# Side-chain swaps in a nanobody against a bacterial thioesterase

The target was a bacterial thioesterase, or possibly one domain of it.

Target sequence: MNLYFRLLWLSLMARFRPRLGALDESVLRMRVWPFDLDLNRHMNNGRFLTLMDLGRIDLMLRSGLGRVVVRERWMPVIASSMVRWRRSLLPFQRFELRSRMLCWDDKWFYVEQRFVRDGRTVAIGLVKGVIRCRGGHVPPAEVFAQVLGQAPEAPPVPAAIEDWRAFEGHLSGLD

Starting nanobody sequence: QVQLQESGGGLVQPGGSLRLSCAASGTIISSNYMGWYRQAPGKERELVASISKKGLTRYAESVEGRFTISRDNVKNTLYLQMNSLKPEDTAMYYCRDLNSGSWGQGTQVTVSS

Folding the sequences together gives this model.
């Protein structure tokens, strides 16, 4: 419920905020509210994942991808996510959710999302996503070419992402 | 300066074939994400086919199975083989370097009886 008000606010305010390029960082400033808490009176781990959606939506709206997704009938899909928690967030604490496109390849987008309080990372998430269309997926280069007019050179793939790919390869063997 | 020059367009009957060529200078086709686009009268440009740096190809649903994108790295030339052409394929066809955003000047393809 609170998420729907945050979504409405992001949607209304996106046109007044600076446009974001392919590698620019979204920064959302938030506070822990009582309805965000678990039984131990700190932010619920699942709530972190829910809030991460807001950061990716901000990236999509402010990059111009949102218009293209609707026009082309594309469907952004999350294939995998991971979160590493280092510190708890307590009631009424302020924090930032910082989201950026970390890298991409011929199919996948990798988004880094960090929860930051007082200059310290309290949690870090990685999200692996794809843009689907009728009959398949849209490569990141085509997405960027459509949204930005050109596809920027992809950043080097970090070792952590290479290791994540390898790990997921083993999971595919369980299908 | 990236320069792309298309050729091979023309008039063809339905069911016919054409091969479009795109000669490139100022860029290396094998190092970039390349694509063919088309624009029919009164419509927006649409991607027809693309080829990645690694050679992975992708096609618009409307042309899959009929069109083939390829490249010749020695000649630094991008190709679009168009088979089983339909009147709906009538359009100006453009070569594009997706990384630089550069477009060619276009070549007209007309499919009519």
């Amino acid at each position: 419920m609170n998420l729907y008000f945050r979504l409405l606010w992001l949607s209304l305010m996106a046109r007044f905020r600076p446009r974001l390029g392919a590698l620019d960082e979204s920064v959302l400033r938030m506070r822990v509210w009582p309805f965000d808490l678990d039984l131990n009176r700190h932010m619920n781990n699942g709530r972190f994942l829910t809030l991460m959606d807001l950061g990716r939506i901000d990236l999509m709206l402010r990059s111009g991808l949102g218009r293209v997704v609707v026009r082309e009938r594309w469907m952004p899909v999350i294939a995998s996510s991971m979160v590493r928690w280092r510190r708890s967030l307590l009631p009424f604490q302020r924090f930032e959710l910082r989201s950026r496109m970390l890298c991409w390849d011929d199919k996948w987008f990798y988004v880094e999302q960090r929860f930051v309080r007082d200059g310290r990372t309290v949690a870090i998430g990685l999200v692996k996503g794809v843009i689907r269309c009728r009959g398949g997926h849209v490569p990141p280069a085509e997405v960027f070419a459509q949204v930005l007019g050109q596809a920027p050179e992809a950043p080097p793939v970090p070792a952590a992402i290479e290791d994540w790919r390898a790990f997921e390869g083993h999971l595919s063997g369980l299908d | 300066q990236v320069q792309l020059q298309e050729s091979g367009g023309g008039l063809v009957q339905p069911g016919g074939s054409l091969r479009l060529s795109c000669a490139a200078s100022g860029t290396i086709i094998s190092s970039n994400y390349m694509g063919w686009y088309r624009q029919a009268p009164g419509k927006e440009r649409e991607l027809v086919a693309s080829i990645s740096k690694k050679g992975l190809t992708r096609y618009a649903e409307s042309v899959e199975g009929r069109f083939t994108i390829s490249r010749d790295n020695v000649k630094n030339t991008l190709y679009l083989q168009m088979n089983s052409l339909k009147p709906e394929d009538t359009a100006m066809y453009y070569c594009r370097d997706l990384n630089s955003g550069s477009w060619g000047q276009g070549t007209q393809v007309t499919v009519s009886s």

The site lay mostly near the target's C-terminus, where helical A141, E142 and A145 were flanked by loop residues including R134, H137, P139, G149, A151 and E153. Target D106 and E72 also contributed. Numbering is sequential along each chain and follows no antibody scheme.

Each design was made from the best one so far, called the reference, and every swap was in the nanobody. All structures were predicted, and each outcome came from comparing computed interfaces rather than from measurement.

Design 1. Calculations indicated that R58K, in CDR2, strongly disfavored complex formation. R58 had rested against target P139 and E142 and formed a salt bridge with the latter, whereas the variant could not be placed reliably. Lysine kept the charge, so arginine's reach or flat end group may have mattered.

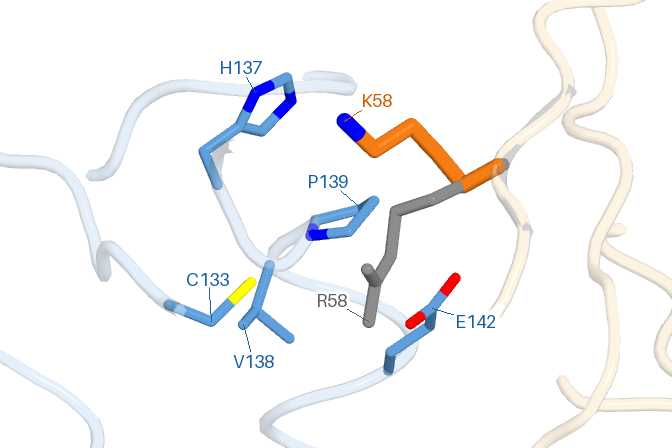
R58K laid onto the earlier design's pose near target P139 and E142, with the old side chain gray, the new one orange and target residues blue. In every panel, a dashed line is a polar contact in that particular model; the text goes by what most predictions agree on, which may be fewer bonds.

Design 2. Checked in silico, L56I in CDR2 looked like a major downgrade. L56 had only grazed target D106, yet its isomer left no dependable binding mode. Branching next to the backbone may have suited the loop poorly, but so faint a contact did not explain the loss.

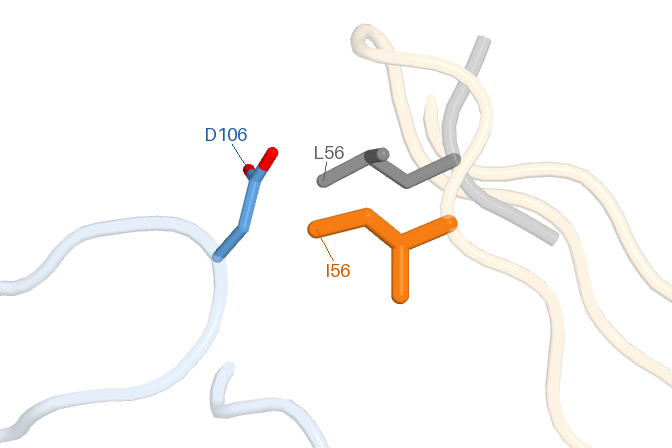
L56I beside target D106.

Design 3. Predicted binding after K53R and R58G was far weaker. In CDR2, K53 had paired with target E153 and R58 with target E142, and no convincing complex emerged without them. Glycine removed a whole interface side chain, a plausible cost that could not be separated from that of K53R.

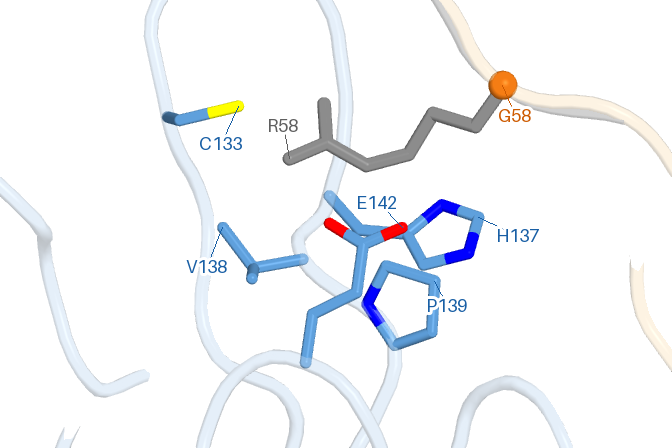
R58G laid onto the earlier design's pose, near target H137, P139 and E142.

Design 4. With S52R and L98N, affinity was estimated to be far below the reference's, and the placement was uncertain. S52 in CDR2 had brushed target D106. L98 in CDR3 had lain against target E142 and A145, its backbone hydrogen-bonded to that of target A151. Either added bulk at 52 or a polar amide at 98 could have been responsible.

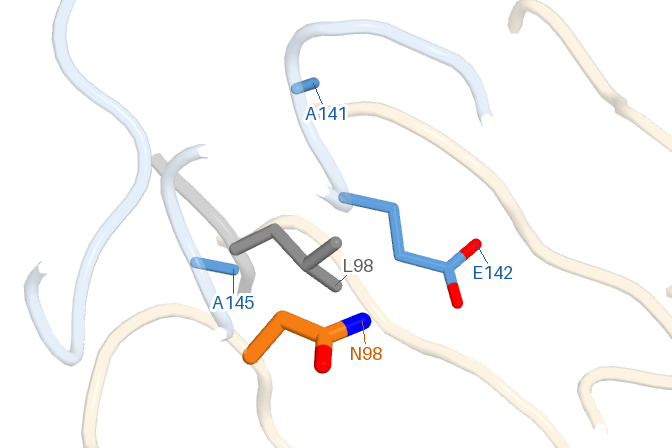
L98N near target A141, E142 and A145.

Design 5. With Y33H, S50M and R58Y, the modelled grip on the target was tighter than before. In CDR1, H33 kept tyrosine's contact with target A141 but not with P139. In CDR2, M50 traded serine's hydrogen bond to target E142 for packing against target P139 and A141. Y58 gave up the salt bridge and lay against target H137 and P139.

In the framework, Y37 now touched and hydrogen-bonded target E142, E61 lost its salt bridge to target R134, and E44 approached the like charge of target E72. Binder L98 also lost contact with target E142. Covering proline and alanine with nonpolar surface while giving the glutamate another partner may have produced the gain, though no single swap could be credited. This design became the reference.

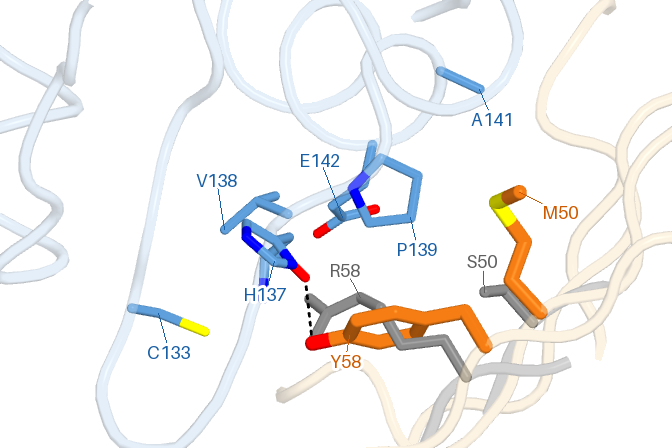
R58Y and S50M near target H137, P139, A141 and E142.

Design 6. Calculations indicated that H33Y, M50S and L98F together strongly disfavored binding. All three old residues had touched target A141, and the variant had no trustworthy placement. Two swaps restored starting residues, now alongside Y58, while the third enlarged a packed side chain, so the cause was ambiguous.

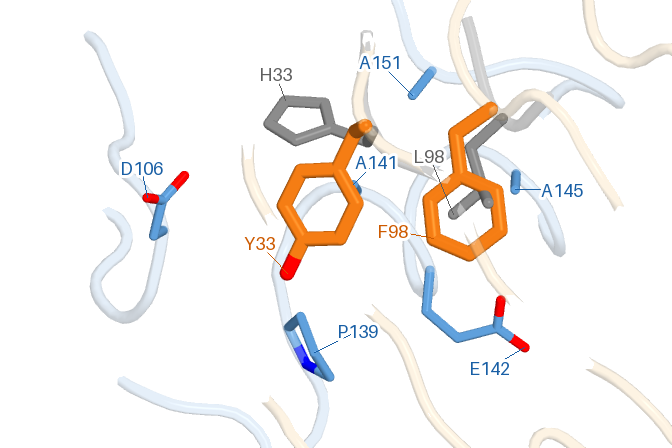
L98F and H33Y laid onto the earlier design's pose, near target P139, A141 and A145.

Design 7. Tested computationally, M50V with K53H looked like a large step down, with no reliable complex. Valine may have been too short to replace methionine over target P139 and A141. Histidine, usually neutral, was also unlikely to sustain lysine's salt bridge to target E153.

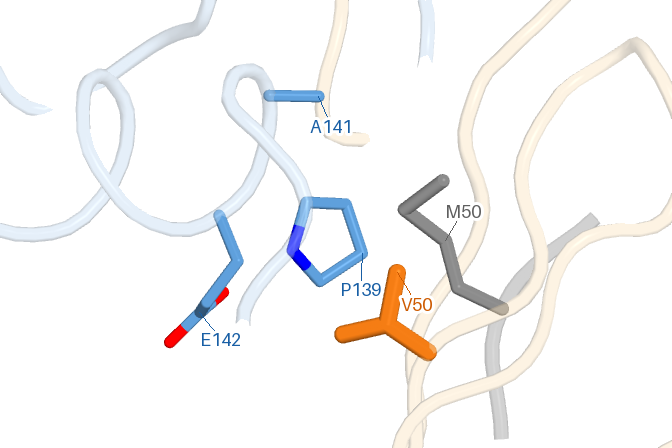
M50V near target P139, A141 and E142.

Design 8. Binding after R96L, in CDR3, was predicted to be much weaker. R96 had hydrogen-bonded the backbone of target G149, and the variant found no clear position. A leucine side chain cannot donate such a bond, which suggested that this polar link helped anchor the loop.

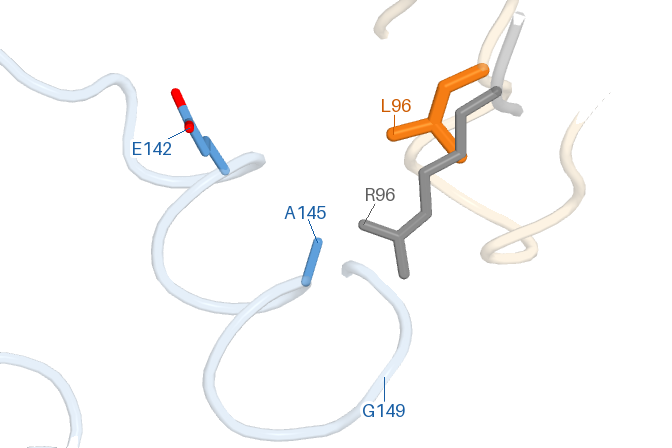
R96L near target E142, A145 and G149.

Design 9. The L98F variant's affinity was estimated to be far lower than the reference's, and its orientation was unresolved. L98 had fitted against target A141 and A145 while keeping its backbone bond to target A151. A rigid ring was perhaps too large so close to the helix. This swap alone could have accounted for the loss in design 6.

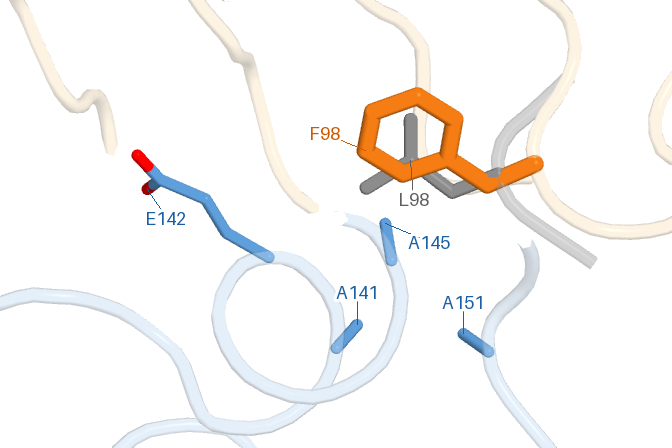
L98F near target A141, A145 and A151.

Design 10. With L98F, N99Q and G101P, all in CDR3, the predicted grip was much looser, and no credible complex formed. N99 had only skimmed target Q150, A151 and E153, as G101 had target G149 and Q150. Proline might have constrained the loop, but with L98F present, the result showed only that the other swaps offered no rescue.

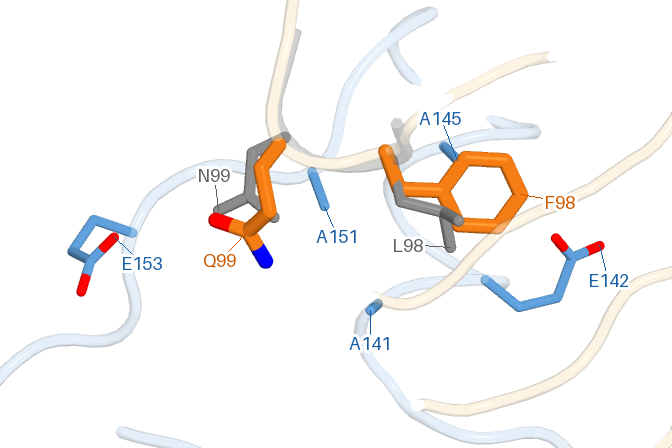
L98F and N99Q near target A141, A145, A151 and E153.

Design 11. Calculations indicated that L98V with G101Y strongly disfavored the complex, leaving its geometry uncertain. Valine may have fallen short of target A141 and A145, which leucine had reached. Alternatively, tyrosine may have crowded target G149 and Q150, where glycine had needed little room.

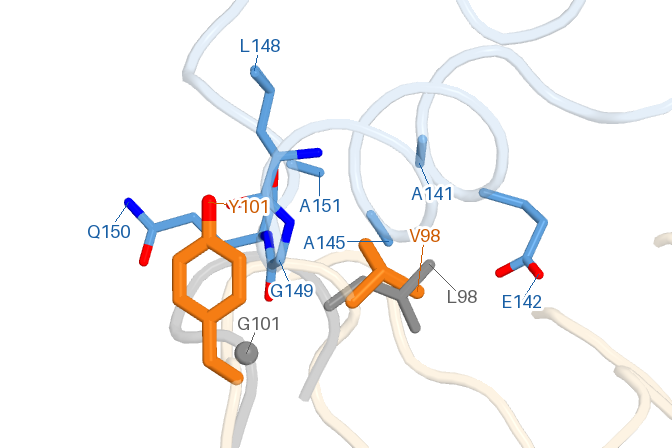
L98V and G101Y laid onto the earlier design's pose, near target A141, A145, G149 and Q150.

Design 12. Checked in silico, K53Y with L98F looked like a severe downgrade and gave no dependable placement. Tyrosine removed the charge that had paired with target E153, but its cost was unknown because L98F had been so damaging alone.

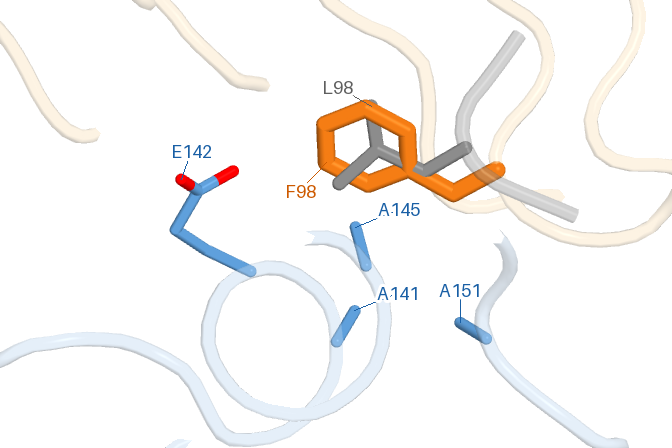
L98F beside target A141, E142, A145 and A151.

Design 13. Predicted binding after M50L was about the same. Methionine had packed against target P139 and A141, while leucine made only light contact with target P139 and E142. That close packing was apparently dispensable, at least with another sizeable nonpolar residue in place. The reference kept M50.

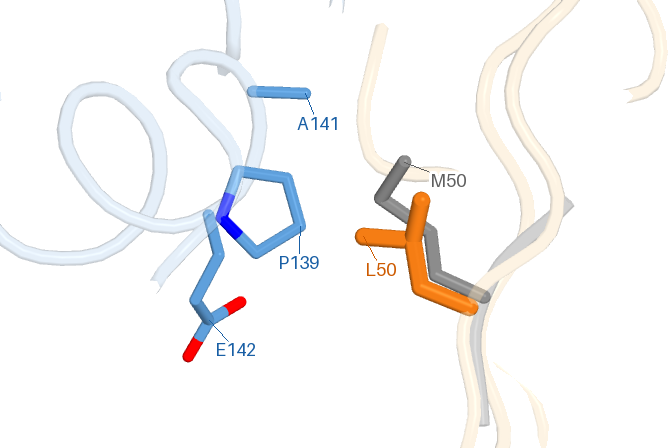
M50L near target P139, A141 and E142.

Design 14. With I28T and N32K, both in CDR1, affinity was estimated to be higher than the reference's. Neither position touched the target consistently before or after, so direct contacts did not explain the gain. Binder N99 did recover a hydrogen bond to the backbone of target A151, seen in the starting design, possibly through an indirect shift of the loops. Both swaps were carried forward.

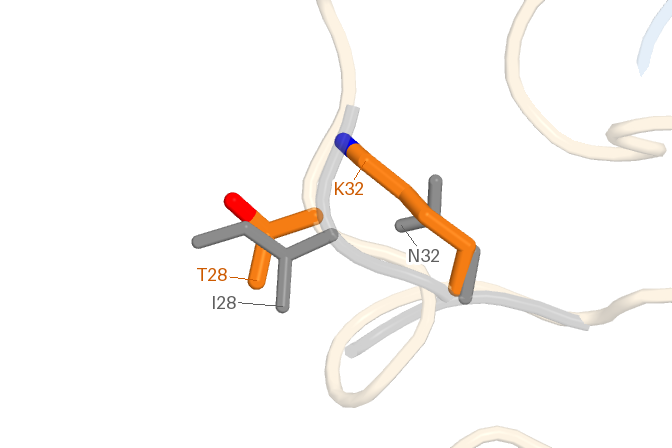
I28T and N32K, with no target residue close enough to be drawn.

Design 15. The L56S variant's modelled grip was tighter than before. In this reference L56 leaned against target D106, and serine kept that contact while adding a hydrogen bond. A small hydroxyl donor probably suited the carboxylate better than the hydrocarbon of leucine or isoleucine. S56 joined the reference.

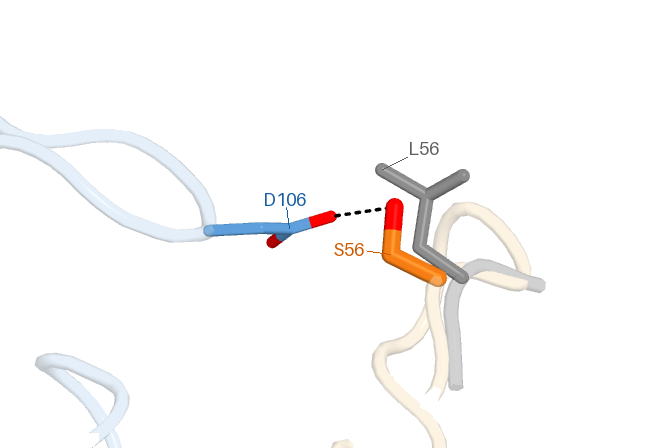
L56S beside target D106.

Design 16. Calculations indicated that H33G with L98I strongly disfavored complex formation, and the new contacts could not be assigned. H33 had touched target A141, and L98 both target A141 and A145. Removing a ring and moving a branch point could each have spoiled the fit around these alanines.

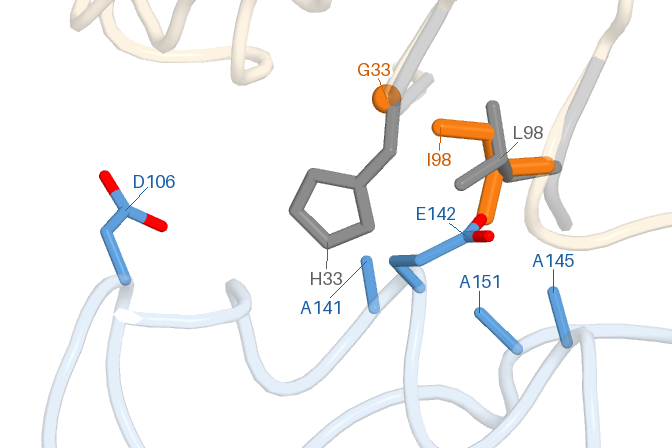
L98I and H33G laid onto the earlier design's pose, near target A141, E142 and A145.

Design 17. Tested computationally, R96M looked like a downgrade. Methionine lost arginine's hydrogen bond to the target G149 backbone and merely brushed target A145 and G149. A new bond from the binder's N99 backbone to target Q150 evidently did not compensate. The loss was milder than with leucine, but both pointed to a need for a polar donor here.

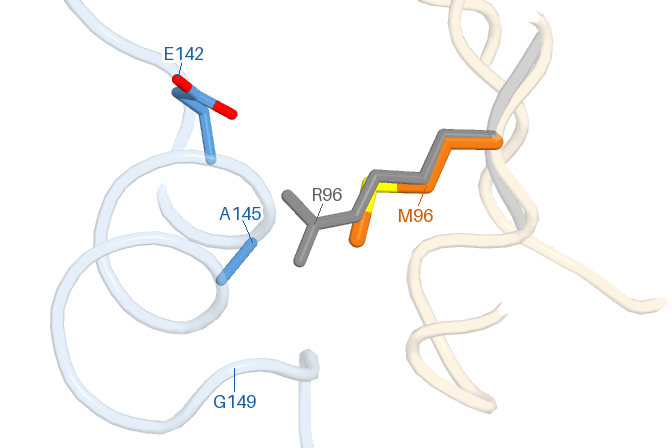
R96M near target E142, A145 and G149.

Design 18. With S56Y and G101F, the predicted grip was far looser, with no reliable bound arrangement. S56 had hydrogen-bonded target D106, and G101 had lightly touched target G149 and Q150. Both swaps put a large ring in place of a small residue, so either could have caused crowding.

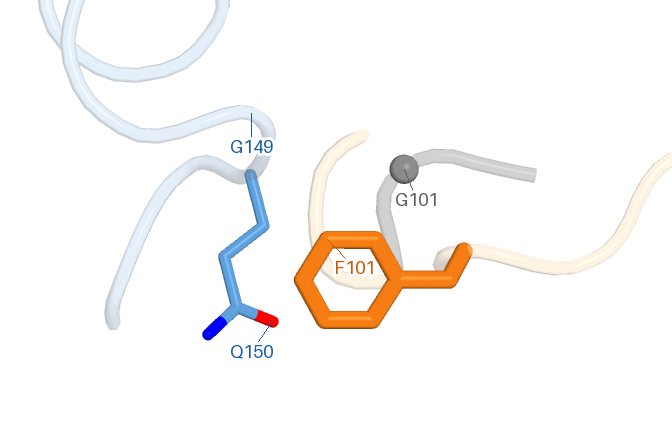
G101F near target G149 and Q150.

The best overall was design 15, carrying I28T, N32K, Y33H, S50M, L56S and R58Y. It was predicted to bind far better than the start, although its interface was modelled with only moderate confidence.

Final sequence: QVQLQESGGGLVQPGGSLRLSCAASGTTISSKHMGWYRQAPGKERELVAMISKKGSTYYAESVEGRFTISRDNVKNTLYLQMNSLKPEDTAMYYCRDLNSGSWGQGTQVTVSS

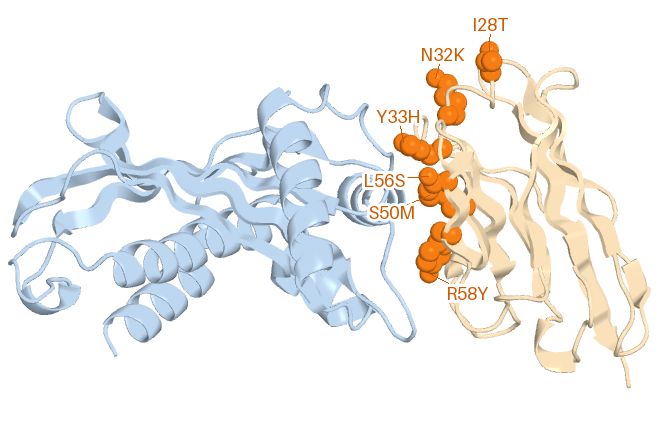
The whole final complex, with the target pale blue, the binder pale orange and side chains that differ from the start as orange spheres.

The predictions favored a binder that covered the target's nonpolar P139, A141 and A145, using leucine at 98, methionine or leucine at 50, and the rings of H33 and Y58, which were introduced only as part of a group. Polar partners surrounded this patch. Binder R96, L98 and N99 bonded to the target backbone at G149 and A151, while the small hydroxyls of S52 and S56 met target D106. Binder Y37 bonded to target E142, with binder L47 packed alongside, and K53 and E61 formed salt bridges with target E153 and R134, respectively.

The predictions disfavored phenylalanine at 98, nonpolar replacements for R96, isoleucine at 56 and lysine at 58. Other swaps at 98, and all those at 53 and 101, fared badly only in combinations, so keeping those residues was the cautious choice. Even conservative swaps could be costly, suggesting that this site required a matching shape as well as suitable charge or polarity.